# Fitting a nanobody to a winged helix domain

Our target is a bacterial winged helix DNA-binding domain-containing protein, possibly just one domain of it.

Here is its sequence: MEIDKIIHEPARLRIMMILAGLEQADFKFLVTTLSLTRGNLSRHMEKLESAGYLKVKKSFKGKVPNTSYQLTQEGSKALAQYWENLDAVRRSGEPLINTDS

And here is the starting nanobody: QVQLVESGGGMVQPGGSLRLSCAASGFTFSDYDMSWVRRAPGKGPEWVSVISKYTGSASYADSVEGRFTISRDNAKNTLYLQMNSLKPEDTALYYCAREDYEGDEQYLYWGQGTQVTVSS

Structure prediction before any mutation:
Amino acid sequence: MEIDKIIHEPARLRIMMILAGLEQADFKFLVTTLSLTRGNLSRHMEKLESAGYLKVKKSFKGKVPNTSYQLTQEGSKALAQYWENLDAVRRSGEPLINTDS
Amino acid sequence: QVQLVESGGGMVQPGGSLRLSCAASGFTFSDYDMSWVRRAPGKGPEWVSVISKYTGSASYADSVEGRFTISRDNAKNTLYLQMNSLKPEDTALYYCAREDYEGDEQYLYWGQGTQVTVSS
């Protein structure tokens, strides 16, 4: 079982979990929620985009441009697989526990 | 002076193709994400496509995905939009746009646009 190194990074994992829970999120919300610099967030978003895990959606709110992000089907599947693999690693490292201890 | 000059528009029949170009000057082109935005008659602006400065990866509006291809040539400071399988609903003024930020706020610097008309 291989841990997905694109997802296995604190900021990128948090980004993907937010997108899974919210359907989509815009750039301003993510900067604020994750307490990242704009440049740092952009770098993580590009890595996720290049891996095929998210789609950038551009739009206008009135005349104001807006950038939002959604998980792709591939991203959703990769995140689910990441948790399955990570859980398997956690289980293999758990100590044997005496019952009733 | 920052300048974005679009060209390549024209009149085509449905199913036809056009290639738009945008000549950029007055800034370091390779430092910026670049976009195509269109405005149909009587409608607000619609984002068509964006291409990343870092990876060259592209995103498209759902309405054009599979038909349009954005590309860039950093050596020539030029942005392109290949438009295939054109439909009447693609009729619009097409703008080249540079993505900018002031703090956390995003905005676009726009070219003057090139007209694309798709009709029988």

The site has a helical part, including target Phe27, Arg38, Glu46 and Glu49, and a pair of strands carrying Val56, Lys58, Phe60, Pro65 and Thr67. Numbering runs sequentially along each chain, with no antibody scheme.

Every structure and outcome here comes from computation, and none from an assay. Each round mutates the best design so far, which we call the parent, and is judged against it.

## Along the strands

We begin with S59W+Q106E, which is computed to be favorable and becomes the parent. In CDR2, Trp59 keeps the serine's hydrogen bond to the backbone of target Val56 and adds packing against Val56 and Lys58. In CDR3, Glu106 still meets target Pro65 and Thr67, giving up a backbone hydrogen bond but gaining a salt bridge to Lys58. The binder's Trp47 also picks up the target's Ser59. Added surface and complementary charge could both help, and we cannot separate them.

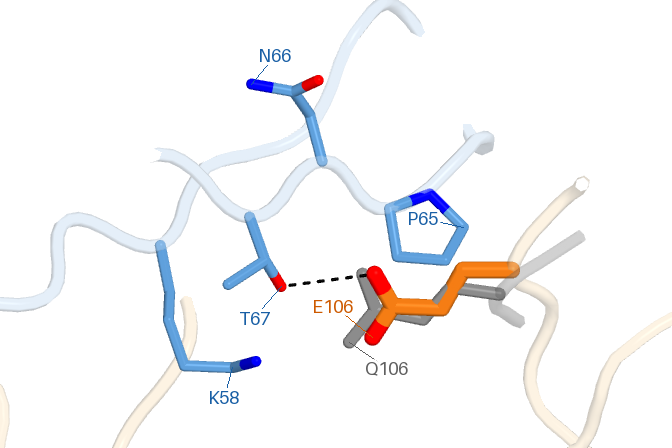
Q106E beside target Lys58, Pro65 and Thr67, with the old side chain gray, the new one orange and target residues blue. The close-ups each come from a single predicted structure, whose polar contacts are dashed; only those that persist from model to model count as bonds in the text.

Next comes G103T+L108V, computed to be strongly unfavorable. In the parent, the Gly103 backbone hydrogen-bonds to target Arg38, and Leu108 rests on target Phe60 and Pro65. The mutant cannot be placed reliably, so we have no new contacts to explain the loss.

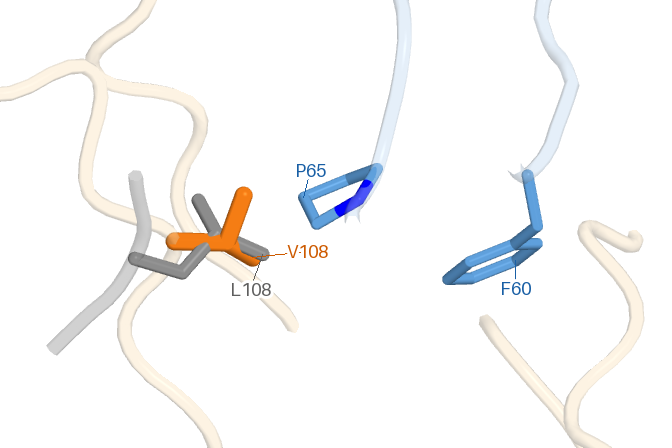
L108V next to target Phe60 and Pro65.

## CDR2 and CDR3 against the helices

S52F, on its own, is computed to be favorable, and we carry it forward. Binder Ser52 hydrogen-bonds to target Glu46, whereas phenylalanine lies against both Glu46 and Val56, spanning helix and strand. Nearby, binder Tyr54 and Thr55 gain backbone hydrogen bonds to Glu46, although Glu106 loses its salt bridge. The ring seems to fill a nonpolar gap while the loop backbone satisfies the carboxylate.

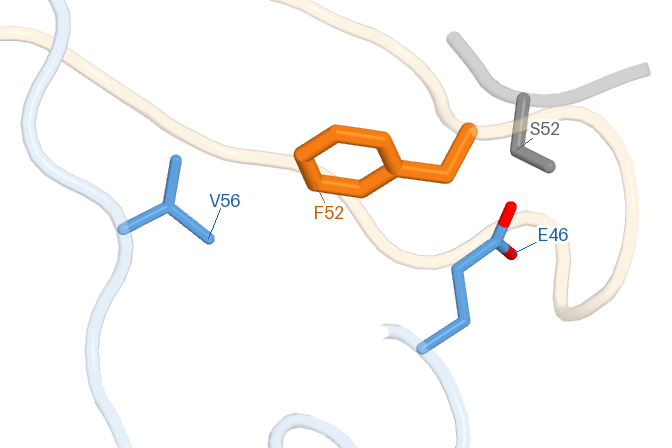
S52F with target Glu46 and Val56.

For F52N+Y101W+G103D, the computed effect is strongly unfavorable. Asn52 hydrogen-bonds to target Glu46 but does not reach Val56. Trp101 covers target Phe27 and Arg38 as the tyrosine does, while Asp103 loses the glycine's bond to Arg38 and finds no lasting partner. An acid placed near an arginine need not pair with it.

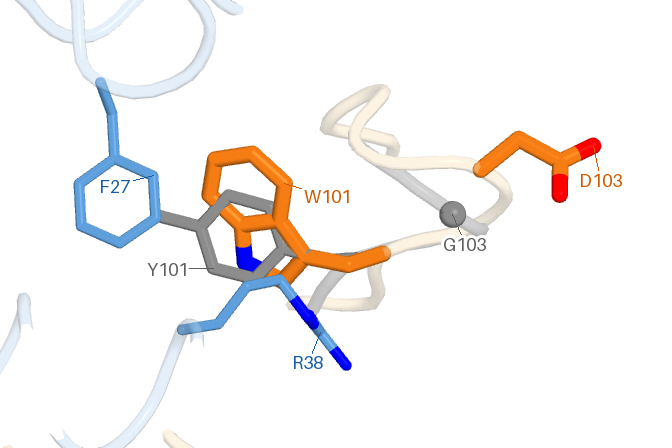
Y101W and G103D near target Phe27 and Arg38.

T55N+E99Y is also computed to be strongly unfavorable. Binder Thr55 holds target Glu46 through hydrogen bonds and packing, but asparagine only grazes it. Tyr99 exchanges the glutamate's salt bridge with target Lys58 for a hydrogen bond to Thr67. Two separate anchors are disturbed, and either could account for the drop.

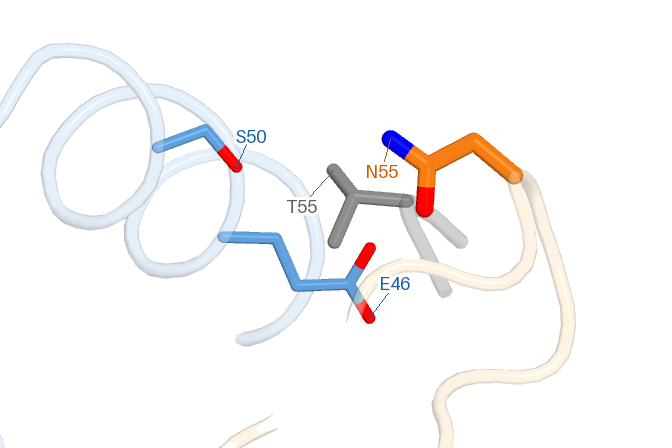
T55N beside target Glu46 and Ser50.

With F52Y+W59S, the computed result is unfavorable. Tyr52 keeps target Glu46 but lets go of Val56. Binder Ser59 hydrogen-bonds to target Glu49 in place of the tryptophan's contacts with Val56 and Lys58, and binder Trp47 loses target Ser59 and Phe60. One new polar contact apparently cannot replace that much coverage of the strand.

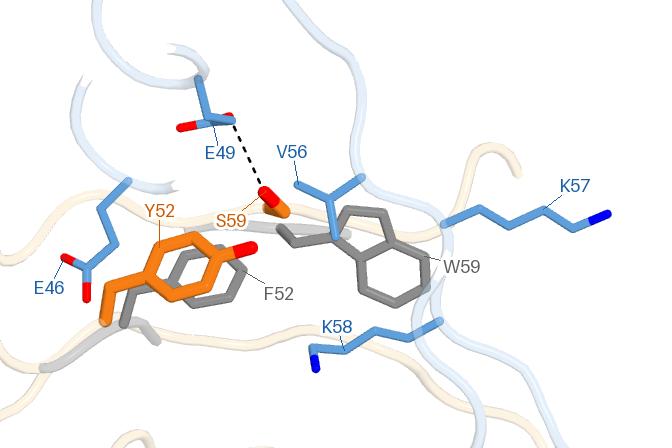
W59S and F52Y among target Glu46, Glu49, Val56 and Lys58.

Now take G56R+S57Y, which is computed to be strongly unfavorable. Binder Gly56 only brushes target Glu46, and arginine finds no stable contact despite the acids nearby. Tyr57 gives up the serine's hydrogen bond to target Glu49, and binder Phe52 comes off Val56. The added bulk may distort this turn.

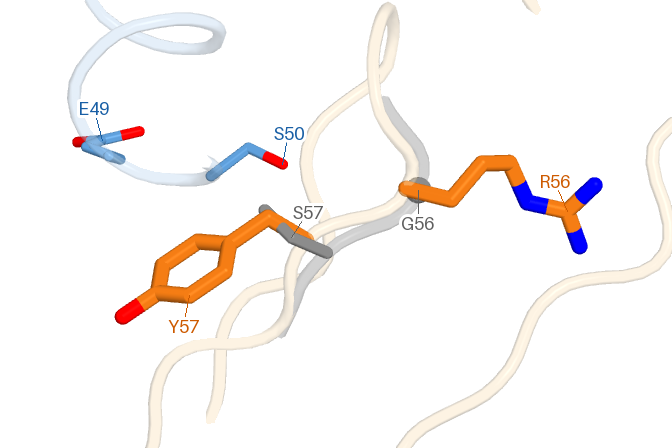
S57Y and G56R near target Glu49 and Ser50.

The single mutation Y54L is computed to be unfavorable. Binder Tyr54 lies across target Ser42, Arg43 and Glu46. Leucine keeps the latter two and the backbone hydrogen bond but misses Ser42, and Phe52 again loses target Val56. This suggests that the broad ring both covers the helix and helps seat the loop.

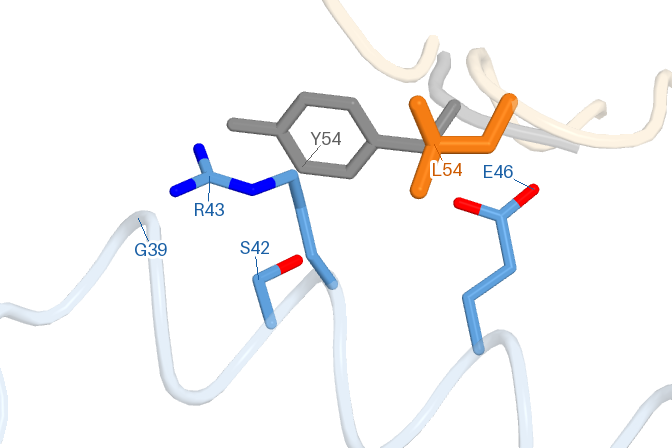
Y54L against target Ser42, Arg43 and Glu46.

T55S+S57R+D104T is computed to be favorable, and all three mutations enter the parent. Ser55 loses the threonine's packing but keeps both hydrogen bonds to target Glu46. Arg57 replaces a hydrogen bond to target Glu49 with a salt bridge and lies along Glu49 and Ser50. In CDR3, position 104 shifts its packing from target Lys28 to Val31. A long, basic side chain suits the acidic helix, but this round cannot assign it the credit.

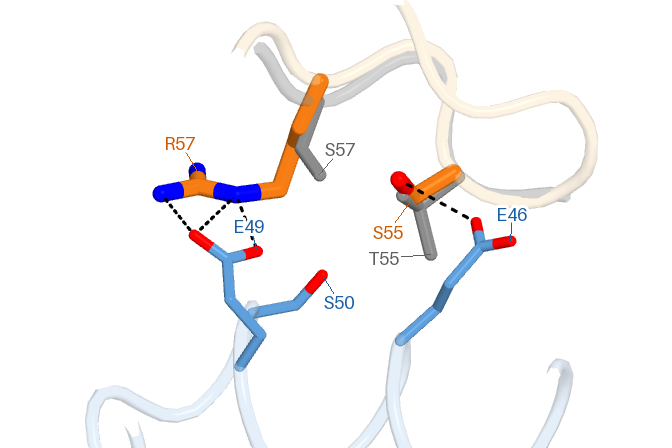
T55S and S57R with target Glu46, Glu49 and Ser50.

## Where helix meets strand

R57Y+W59D comes out as strongly unfavorable in the computation. Tyr57 still touches target Glu49 but cannot form the salt bridge. Asp59 abandons target Val56 and Lys58 and puts a negative charge near Glu49. Lost packing and a switch from attraction to repulsion probably add up.

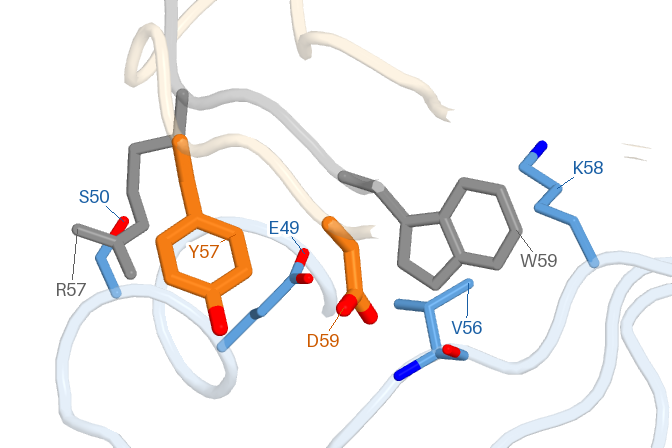
W59D and R57Y near target Glu49, Ser50, Val56 and Lys58.

The pair V50P+G103N is computed to be strongly unfavorable too. Their direct contacts do not explain it: Pro50 meets target Lys58 as valine does, and Asn103 turns a faint contact with target Arg38 into a backbone hydrogen bond. Elsewhere, binder Phe52 and Tyr54 lose target Val56 and Ser42, so perhaps proline distorts the strand leading into the loop.

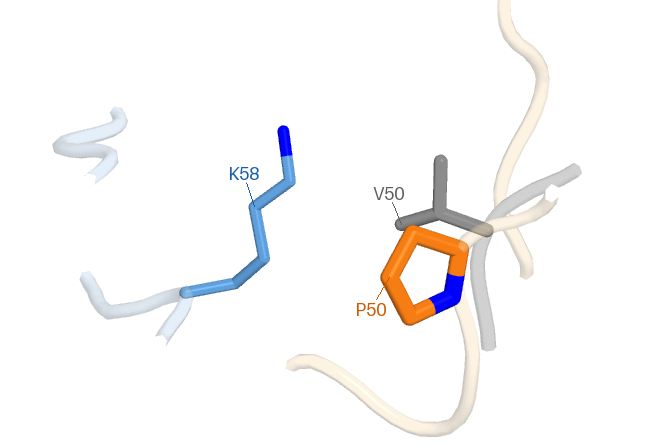
V50P beside target Lys58.

Returning two positions to serine, R57S+W59S, is computed to be unfavorable. Both serines make hydrogen bonds, position 57 to target Glu49 and position 59 to the Val56 backbone. What disappears is the salt bridge and the packing of two large side chains, which suggests that those hydrogen bonds are an incomplete substitute.

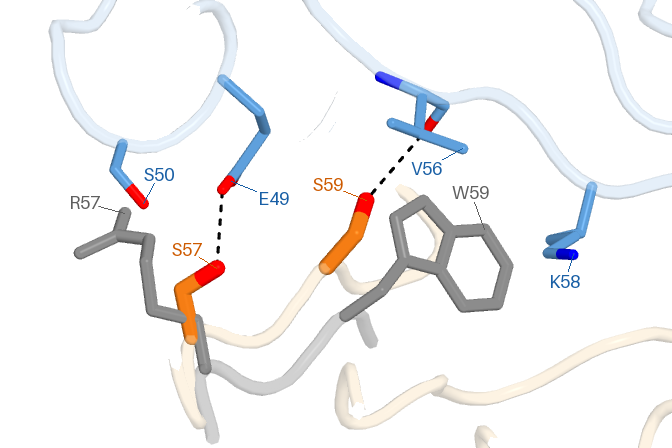
R57S and W59S with target Glu49, Ser50, Val56 and Lys58.

## CDR3 at target Lys58

For E99R+L108I, the computed outcome is unfavorable. Ile108 preserves the leucine's contacts with target Phe60 and Pro65. Arg99, however, puts a positive charge beside target Lys58, where the parent has a salt bridge. The charge reversal is the likelier cause, perhaps cushioned by binder Glu106 pairing with that lysine again.

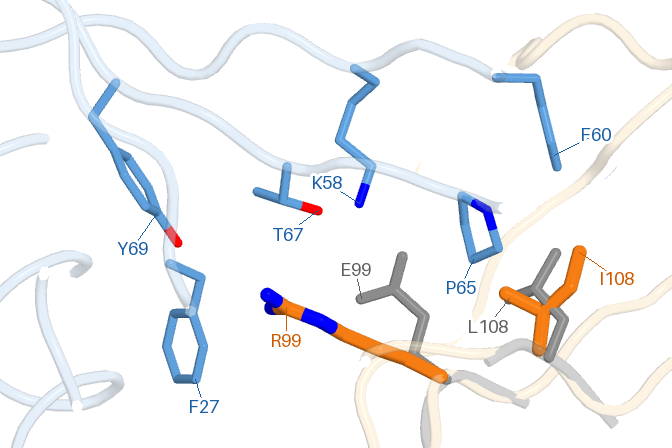
L108I and E99R among target Lys58, Phe60, Pro65 and Thr67.

## CDR2 at target Glu46 and Glu49

Y54R+R57K is computed to be strongly unfavorable. Arg54 gains a salt bridge to target Glu46 but loses the backbone hydrogen bond and the contact with Ser42. Lys57 leaves target Glu49 for the Ser50 backbone, and binder Phe52 loses both its partners. Matching charges seems to count for little when the loop's fit suffers.

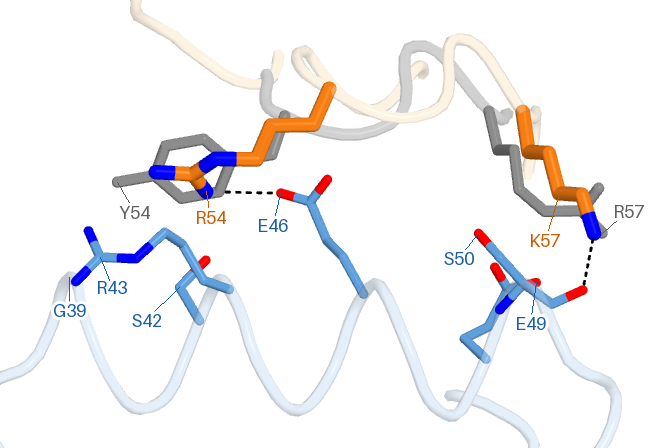
Y54R and R57K along target Ser42, Arg43, Glu46, Glu49 and Ser50.

F52Y, this time alone, is computed to be unfavorable. The ring stays on target Glu46 and leaves Val56, while binder Tyr54 and Arg57 each lose part of their hold on the helix. Only a hydroxyl has been added, so we infer that this spot has little tolerance for a longer, polar ring.

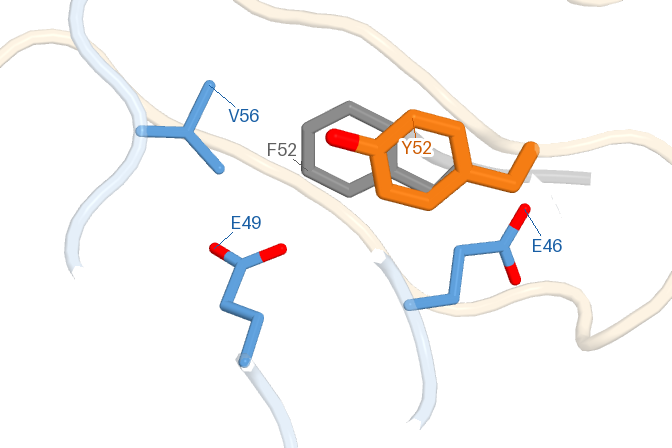
F52Y with target Glu46, Glu49 and Val56.

R57N is computed to be roughly neutral, and the parent keeps its arginine. Asparagine replaces the salt bridge and packing with hydrogen bonds to the same target residues, Glu49 and Ser50. The positive charge therefore looks dispensable, and engaging both residues may be what matters.

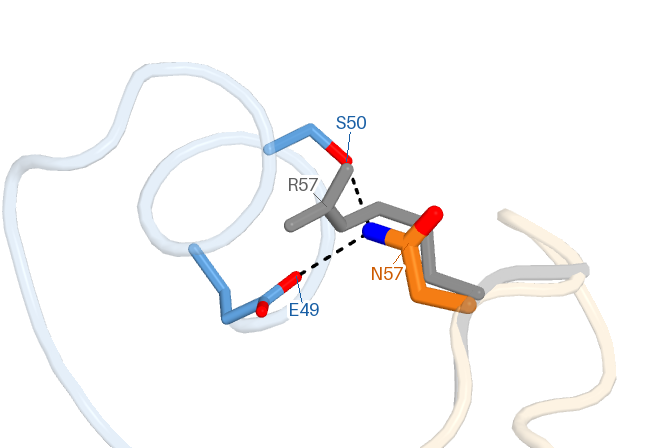
R57N beside target Glu49 and Ser50.

## Both sides of the strand pair

W59S+E106R is computed to be strongly unfavorable. Binder Ser59 hardly reaches target Val56, losing the tryptophan's hydrogen bond and packing. Arg106 still holds target Thr67, but drops the glutamate's contacts with Pro65 and Asn66 and brings a like charge toward Lys58. Both changes plausibly contribute.

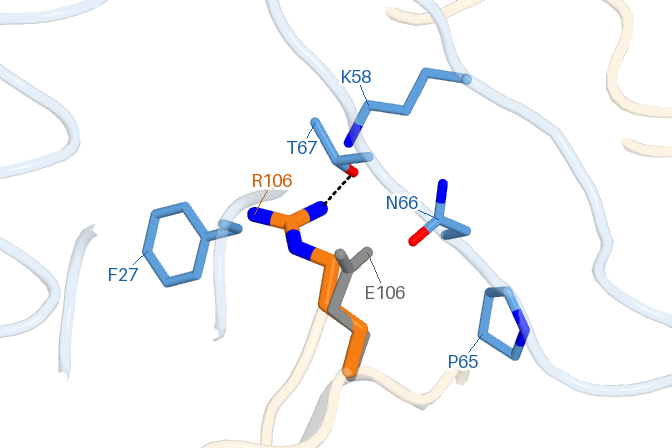
E106R among target Lys58, Pro65, Asn66 and Thr67.

## The whole interface

The best design carries S52F+T55S+S57R+S59W+D104T+Q106E. It is computed to be far more favorable than the start, and its interface is predicted with confidence.

Here is its sequence: QVQLVESGGGMVQPGGSLRLSCAASGFTFSDYDMSWVRRAPGKGPEWVSVIFKYSGRAWYADSVEGRFTISRDNAKNTLYLQMNSLKPEDTALYYCAREDYEGTEEYLYWGQGTQVTVSS

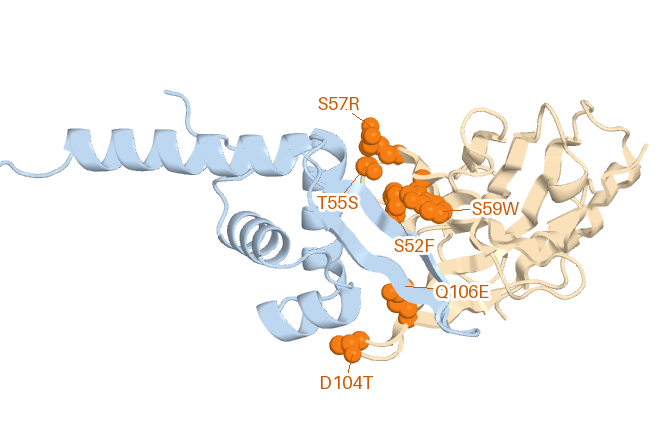
The final complex, with the target pale blue, the binder pale orange and side chains that differ from the start as orange spheres.

So what does this target want? The predictions favor an aromatic CDR2 spanning helix and strand. Single mutations support phenylalanine at binder position 52, against target Glu46 and Val56, and tyrosine at 54, across the helix. Tryptophan at 59 covers target Val56 and Lys58, and every round removing it is unfavorable, although it never changes alone. Between these rings, the favored designs have a small hydroxyl side chain at 55 for target Glu46, and position 57 accepts arginine or asparagine reaching target Glu49 and Ser50.

In CDR3, the predictions favor keeping glutamate at 99 for target Lys58 and at 106 along target Pro65 to Thr67. Binder Leu108, with framework Val37, Pro45 and Trp47, gives target Phe60 a nonpolar seat, while binder Tyr101 and Glu105 meet target Phe27, Arg38 and Lys28. None of these is tested alone.

The predictions disfavor a polar residue at binder position 52 and leucine at 54. With less certainty, since the mutations come in combinations, they also argue against positive charge at 99 or 106, an acid at 59, proline at 50, and replacing the glycines at 56 and 103. Above all, they favor keeping target Val56 covered, even over gaining a new hydrogen bond or salt bridge.